Substitutions in an antibody Fv modelled against a Chloroflexota ABM domain

The target was an ABM domain-containing protein from Chloroflexota, or possibly one domain of it. Its site combined a helical stretch, an adjoining proline-rich loop and nearby strands.

Target sequence: MYARVVTIYVKPGSMDEGINIYESSIVPAMKKQLGFKGTTLLANKDTNTALSISLWETEADMQAGEASGYLQTQFAKAAQLFTAPPANAHYEVAVQV

Starting Fv: VH: EVQLVESGGGLVQPGRSLRLSCAASGFTFSKHPMHWVRQAPGKGLEWVSGISGGGGTTDYADSVKGRFTISRDNAKNSLYLQMNSLRAEDTALYYCAKISTDFLDLANYEAYWGQGTLVTVSS VL: DIQMTQSPSSLSASVGDRVTITCRASQSIYSMLNWFQHKPGKAPKLLIYGAKWLQSGVPSRFSGSGSGTDFTLTISSLQPEDFATYYCQQSYDSTKLTFGQGTKLEIK

A model of the two together, with the target as the first chain:
């Protein structure tokens, strides 16, 4: 199982708008991707930082989801909220409880 | 260092075929979409074709659809453009390009271009 | 297909001038817009990505703004090396990359 972690920086006061876009547009698009196993959005309003942690059955499924133009366009809906370029990192899930 | 080197351009008659190649180095070629972009004399940049990292998805500008075929050989780090039924309006400098489209990783956004290979279609 | 329209098509300016180039998309592309500089005999060079982010190694006199359909490239104080043609390029359709027609910047 693999995780894609995206670090996101948003404008002060716009975190709730970003969460709404994530829930209403990004999550449904992720659910349509092959091998999707779940996602978590962590939000810190004091630092205006969020982490999107998505889980995928295989590394290939995670990479195909990244290449999905449909998923990319949903994520782009939040781009006007960004104060820095998002960063993407890949992990193998070593321990999950 | 990322390097993209085009080859295969030349003078060719209308209706004939030509195959362009692009040799890539300095990155994991198979993980990145690749594009052909051309510039006709006195004109702007025109996107011609794109191909996914694995080669399973291709797309073409309407002006070349049905005549041009993009392909890649990931074992040889090479991108290709097969150009059939060439027309005078296909005369251009053809660039091989690696242009990021990943809005999930803007922190690593990049674009690299070759120097181009000239194709002249003339009687 | 997404049409990208640049204005003006050409521009003459003096060293030190503030220069503004605009780009309009035929539909919303959010912030999925790049700006390229292209000099004769050179490969195109990425200046701005994601509408507003400055590429590493690009002078800070270059800046980008806009979202949705309307975008602007600004050069705050024109230098002699900025003579070039500038292109906007949408990446909203990641499989069909569309360029504007270009803006040729000439020095008076």
């Amino acid at each position: 199982m693999y995780a894609r972690v995206v670090t996101i920086y948003v404008k002060p006061g716009s975190m709730d708008e970003g969460i709404n876009i994530y829930e209403s547009s990004i999550v449904p698009a992720m659910k349509k991707q092959l091998g999707f196993k779940g996602t978590t959005l962590l939000a810190n309003k004091d630092t205006n930082t969020a982490l999107s942690i998505s889980l995928w059955e295989t590394e290939a499924d995670m990479q195909a989801g990244e290449a999905s133009g449909y998923l990319q366009t949903q994520f782009a809906k939040a781009a006007q909220l960004f104060t820095a370029p998002p960063a993407n990192a890949h992990y193998e899930v070593a321990v999950q409880v | 260092e990322v390097q993209l080197v085009e080859s295969g351009g030349g003078l060719v008659q209308p209706g004939r075929s030509l195959r362009l190649s692009c040799a890539a180095s300095g990155f994991t070629f198979s993980k990145h979409p690749m594009h052909w972009v051309r510039q006709a004399p006195g004109k702007g940049l025109e996107w011609v074709s794109g191909i996914s990292g694995g080669g399973g998805t291709t797309d073409y500008a309407d002006s070349v659809k049905g005549r041009f075929t993009i392909s890649r050989d990931n074992a040889k780090n090479s991108l290709y453009l097969q150009m059939n039924s060439l027309r005078a309006e296909d005369t251009a400098l053809y660039y091989c390009a690696k242009i990021s489209t990943d809005f999930l990783d803007l922190a690593n956004y990049e674009a690299y271009w070759g120097q181009g290979t000239l194709v002249t279609v003339s009687s | 297909d997404i049409q990208m329209t640049q204005s003006p098509s050409s521009l003459s300016a003096s060293v030190g001038d503030r220069v503004t180039i605009t780009c309009r998309a035929s539909q919303s592309i959010y912030s999925m817009l790049n700006w390229f500089q292209h000099k004769p005999g050179k490969a195109p060079k990425l200046l701005i990505y994601g509408a507003k982010w400055l590429q590493s190694g690009v002078p800070s006199r270059f800046s980008g703004s806009g979202s949705g359909t309307d975008f602007t490239l600004t050069i705050s104080s024109l230098q002699p090396e900025d003579f070039a043609t500038y292109y906007c390029q949408q990446s909203y359709d990641s499989t069909k990359l569309t360029f504007g027609q270009g803006t040729k910047l000439e020095i008076k």

Residues were numbered sequentially along each chain. All structures and binding outcomes here were computed, with no affinity measurements behind them.

Initially, heavy-chain CDR-H3 reached target Q72 and F75 in the helix, R4 in a strand, and the segment from P85 to N88. The light-chain loops covered target T73, A76, K77 and F82 through P85. Each variant was compared with the parent sequence, meaning the best design up to that point.

The first variant, heavy-chain D102→K, replaced a CDR-H3 aspartate that hydrogen-bonded to target Q72. It came out far behind in the prediction, with no reliable binding arrangement. Lysine's length or positive charge may have been unsuitable here.

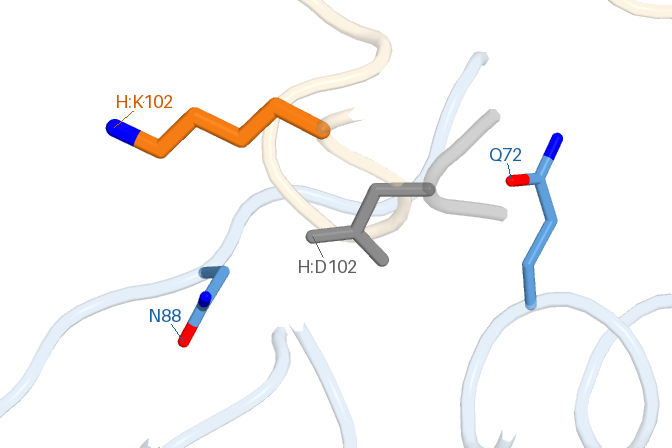
Heavy-chain D102→K beside target Q72 and N88, with the old side chain gray, the new one orange and target residues blue. Only one of the repeated predictions is pictured each time, with dashes for its possible hydrogen bonds; some don't hold up in repeat predictions, and the text doesn't count them.

Next door, heavy-chain F103→N changed a residue whose backbone hydrogen-bonded to target Q72. This was predicted to be very harmful, and the complex could not be modelled confidently. Asparagine has the same backbone groups, so the phenyl ring probably mattered, perhaps by supporting the loop.

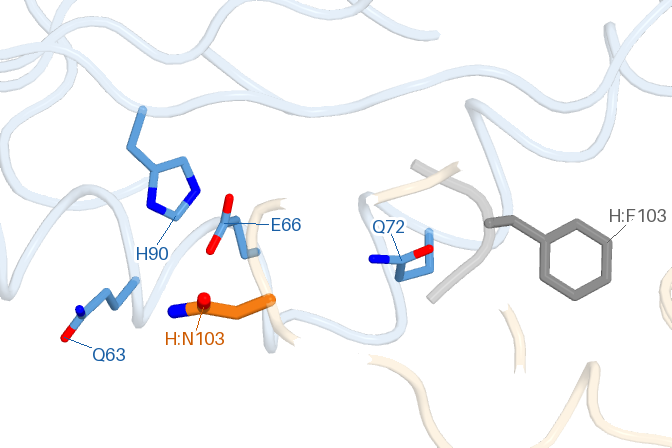
Heavy-chain F103→N, laid onto the earlier pose, with target Q63, E66, Q72 and H90.

Heavy-chain L106→F altered a leucine that lay against target P85 and P86 and made a backbone-to-backbone hydrogen bond with P86. The variant underperformed badly in silico and had no dependable placement. A rigid ring may have been too bulky to let the backbones meet.

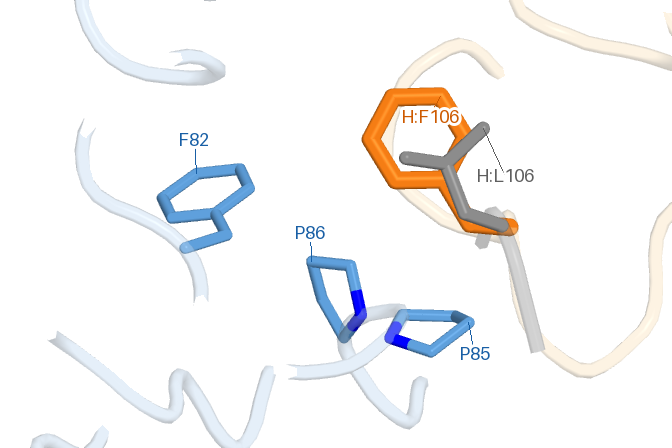
Heavy-chain L106→F with target F82, P85 and P86.

In CDR-L2, light-chain W53→I replaced a tryptophan spread across target F82, T83, A84 and P85. It fell far behind in the prediction, leaving the docking uncertain. Isoleucine, though hydrophobic, presumably could not cover the loop as the broad indole had.

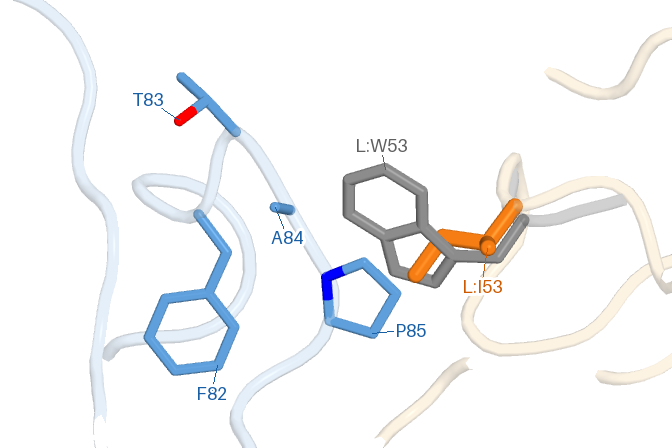
Light-chain W53→I, laid onto the earlier pose, with target F82 through P85.

Heavy-chain L104→E put a charge where leucine had rested on target R4 and F75. The predicted effect was neutral. Glutamate kept those contacts, reached target V6, hydrogen-bonded to Q72 and formed a salt bridge with R4, as heavy-chain D102 now also did. The cost of desolvating a carboxylate may have cancelled these gains, and the parent sequence stayed.

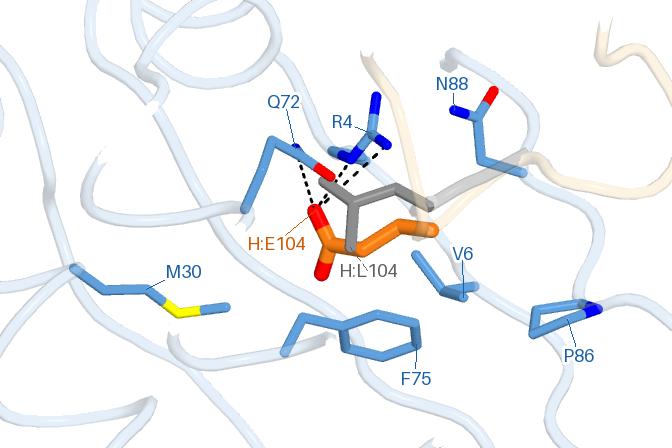
Heavy-chain L104→E among target residues including R4, V6, Q72 and F75.

Light-chain S91→T added a methyl group to a CDR-L3 residue with no persistent target contact. This variant outperformed the starting design in silico and became the parent sequence. Threonine made no lasting contact either, so any explanation, such as a steadier loop, was conjecture.

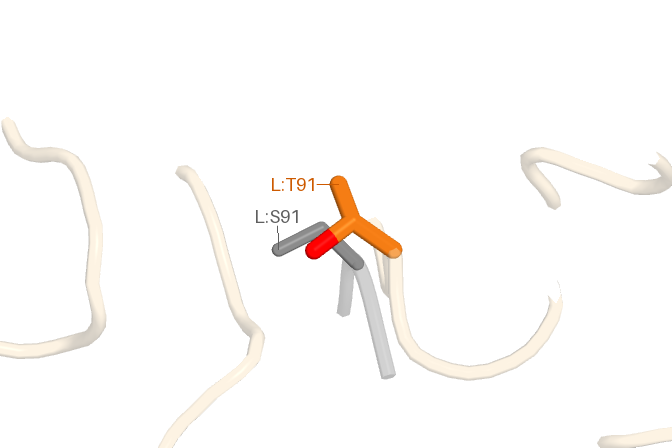
Light-chain S91→T, with no target residue near enough to draw.

The adjacent substitution, light-chain Y92→T, removed a ring that leaned on target T73. It was predicted to be harmless, but no improvement, and was not kept. Threonine only grazed target G69 and T73. Possibly in compensation, light-chain Y30 reached T73, heavy-chain L104 met target V6, and heavy-chain D102 hydrogen-bonded to target N88.

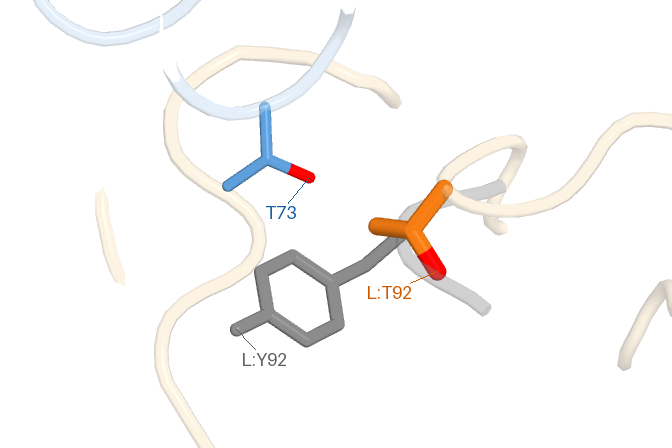
Light-chain Y92→T beside target T73.

Heavy-chain D105→E lengthened a side chain that touched target N88 and hydrogen-bonded to its backbone. The variant came out behind in the prediction. Glutamate still bonded to N88, but no longer to the backbone, and approached the like charge of target E66. Light-chain M32 lost target T73, while light-chain Y30 gained it and heavy-chain F103 met target F75. The extra methylene probably misplaced the carboxylate.

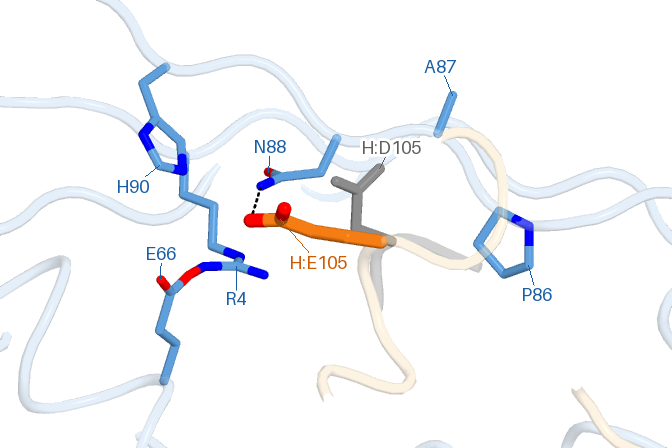
Heavy-chain D105→E with target R4, E66, P86 through N88, and H90.

Heavy-chain S100→D introduced an acid at a CDR-H3 position that did not consistently touch the target. It was predicted to be helpful and joined light-chain T91 in the parent sequence. Aspartate also made no regular contact, leaving the gain unexplained by the interface.

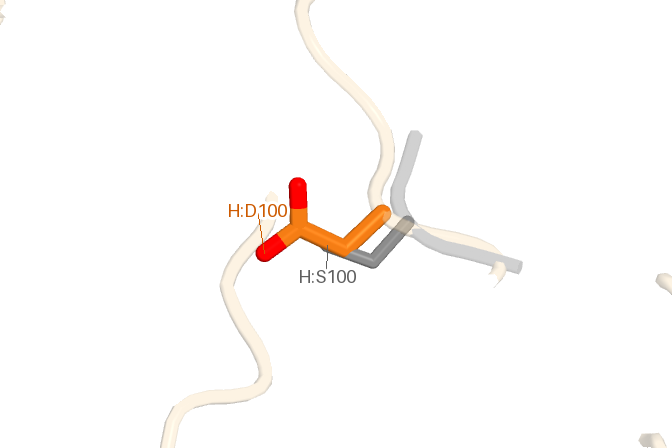
Heavy-chain S100→D, with no target residue within drawing range.

On this new background, heavy-chain D105→E again replaced the aspartate bonded to the backbone of target N88. It underperformed in silico here too. Glutamate again bonded to N88 without engaging its backbone, while heavy-chain A107 lost target P85 and the heavy-chain F103 backbone bonded to target Q72. No close approach to target E66 appeared, making the lost backbone bond a likelier common cause than repulsion.

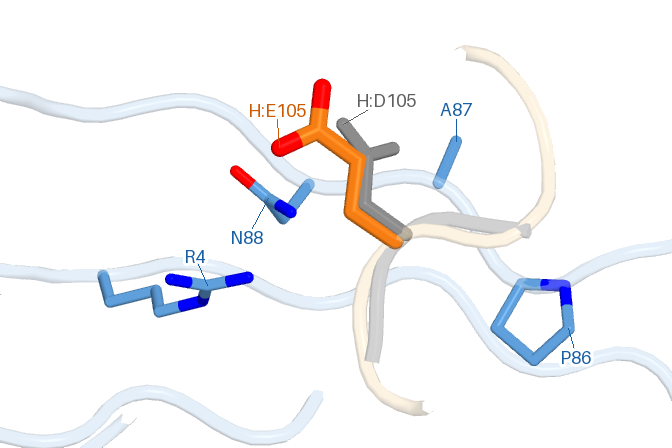
Heavy-chain D105→E with target R4, P86, A87 and N88.

Heavy-chain D102→N changed an aspartate that, in the current parent sequence, sat near the negative charge of target E66. The variant came out ahead in the prediction and was carried forward. Asparagine hydrogen-bonded to E66, apparently turning repulsion into attraction. Unlike lysine, it removed the acid without adding length or positive charge.

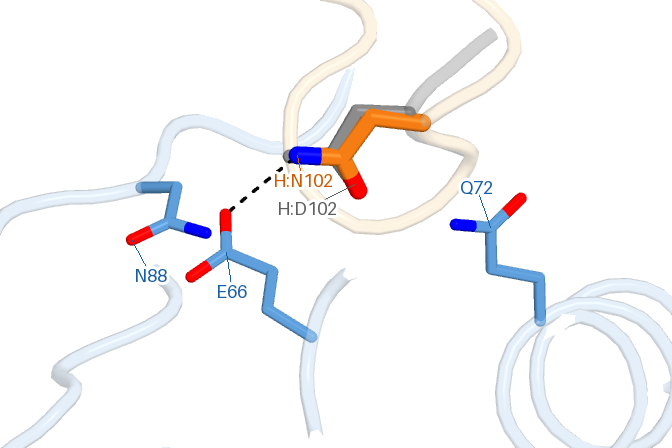
Heavy-chain D102→N with target E66, Q72 and N88.

In CDR-H1, heavy-chain H32→N exchanged a histidine that lacked stable target contacts. The prediction was essentially unchanged. Asparagine likewise stayed out of the interface, and histidine was retained.

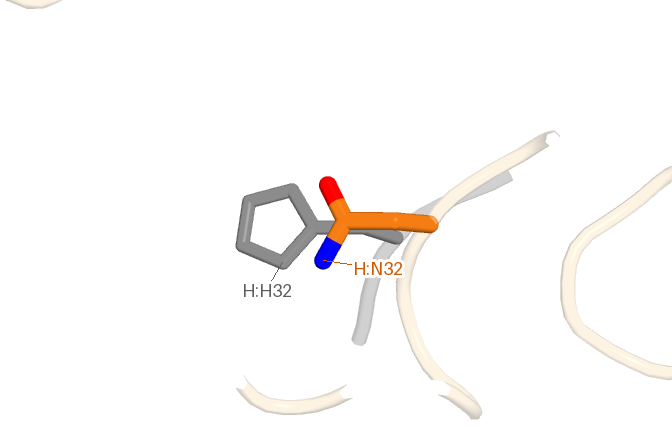
Heavy-chain H32→N, with no target residue close enough to show.

Heavy-chain F103→L replaced the phenylalanine, now resting on target A76, with a smaller hydrophobic residue. It underperformed by a wide margin in silico. Leucine touched target F75 and A76, and its backbone bonded to Q72. However, heavy-chain L104 lost target L71, heavy-chain A107 lost target P85, and light-chain M32 lost target Q72. Together with the asparagine variant, this suggested that the ring helped position its neighbours.

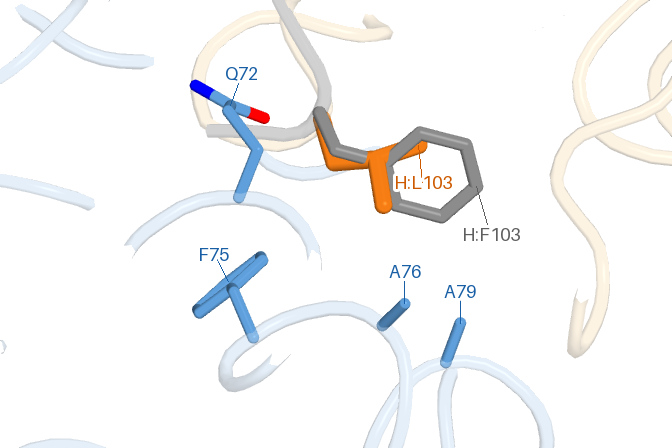
Heavy-chain F103→L with target Q72, F75, A76 and A79.

Heavy-chain G53→A added a methyl group in CDR-H2, where glycine had no sustained target contact. The variant finished level in the prediction and was set aside. Alanine found no partner on the target either.

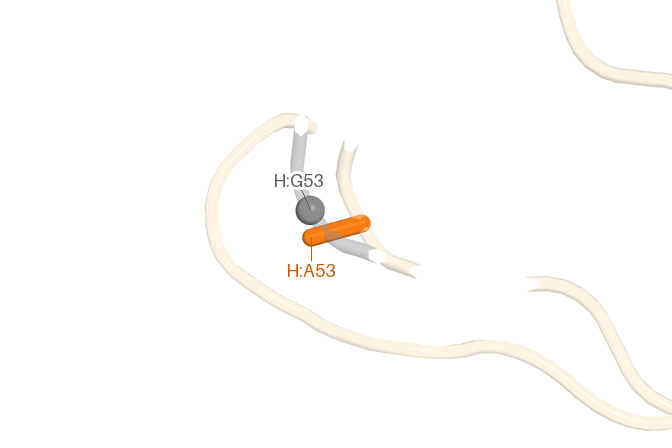
Heavy-chain G53→A, with no target residue nearby to draw.

Light-chain M32→V shortened a CDR-L1 side chain lying along target Q72, T73 and A76. This was predicted to be harmful. Valine merely brushed A76, and heavy-chain A107 lost target P85. The short, branched residue probably lacked methionine's reach along the helix.

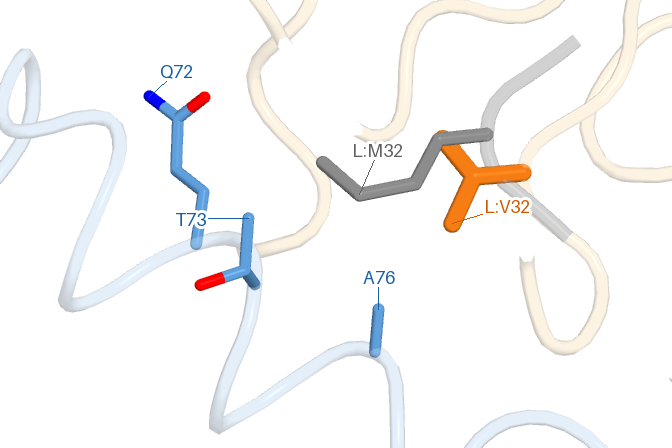
Light-chain M32→V with target Q72, T73 and A76.

Heavy-chain D105→H placed an imidazole where aspartate had bonded to the backbone of target N88. It came out far behind in the prediction. Histidine touched target N88 and E66 and hydrogen-bonded to E66, but the backbone bond disappeared, as did the contact of light-chain M32 with target T73. As with glutamate, another hydrogen bond seemed a poor replacement for the original.

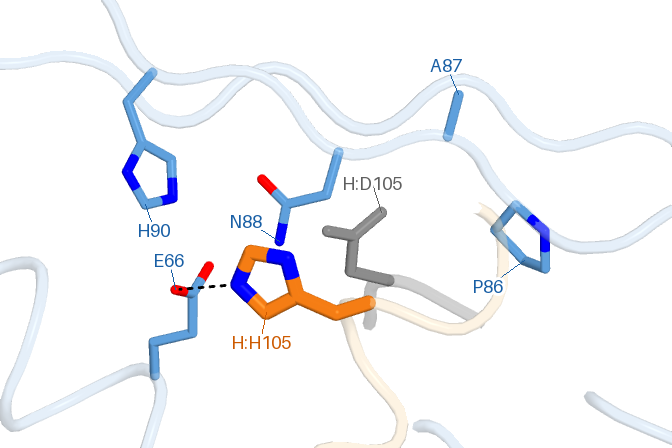
Heavy-chain D105→H with target E66, P86 through N88, and H90.

The best design therefore carried light-chain S91→T and heavy-chain S100→D and D102→N. It far outperformed the starting Fv in silico, although confidence in its modelled interface was only moderate.

Final Fv: VH: EVQLVESGGGLVQPGRSLRLSCAASGFTFSKHPMHWVRQAPGKGLEWVSGISGGGGTTDYADSVKGRFTISRDNAKNSLYLQMNSLRAEDTALYYCAKIDTNFLDLANYEAYWGQGTLVTVSS VL: DIQMTQSPSSLSASVGDRVTITCRASQSIYSMLNWFQHKPGKAPKLLIYGAKWLQSGVPSRFSGSGSGTDFTLTISSLQPEDFATYYCQQTYDSTKLTFGQGTKLEIK

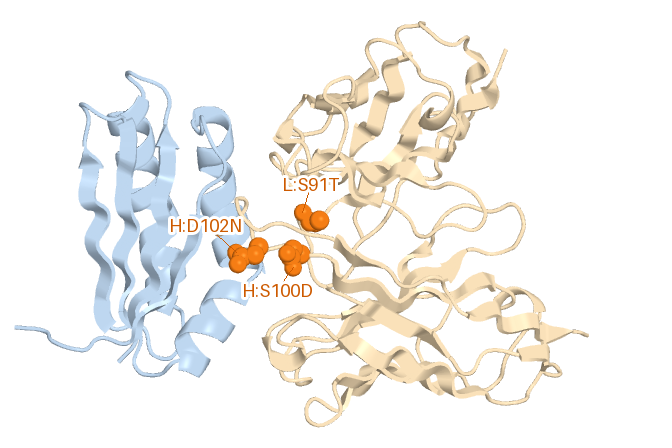
The final complex, with the target pale blue, the binder pale orange and side chains differing from the start as orange spheres.

Against this target, the predictions favored a CDR-H3 with a small neutral amide at heavy-chain 102 facing target E66, phenylalanine at 103 against target A76, and aspartate at 105 bonded to the backbone of target N88. Heavy-chain L106 and A107 made backbone bonds with target P86, while heavy-chain 104 accepted leucine or glutamate near target R4 and F75. At light-chain 53 the predictions favored tryptophan across target F82 through P85, and at light-chain 32 a long, flexible methionine along the helix. Light-chain Y30 and framework S67 also met the target, at A76 and K77 and at Q80 respectively, but were untested, and the ring at light-chain 92 appeared dispensable. Light-chain T91 and heavy-chain D100 were favored without steady contact.

The changes to avoid, by the same predictions, were lysine at heavy-chain 102, loss of the ring at 103, larger residues at 105, phenylalanine at 106, and smaller branched side chains at light-chain 32 and 53.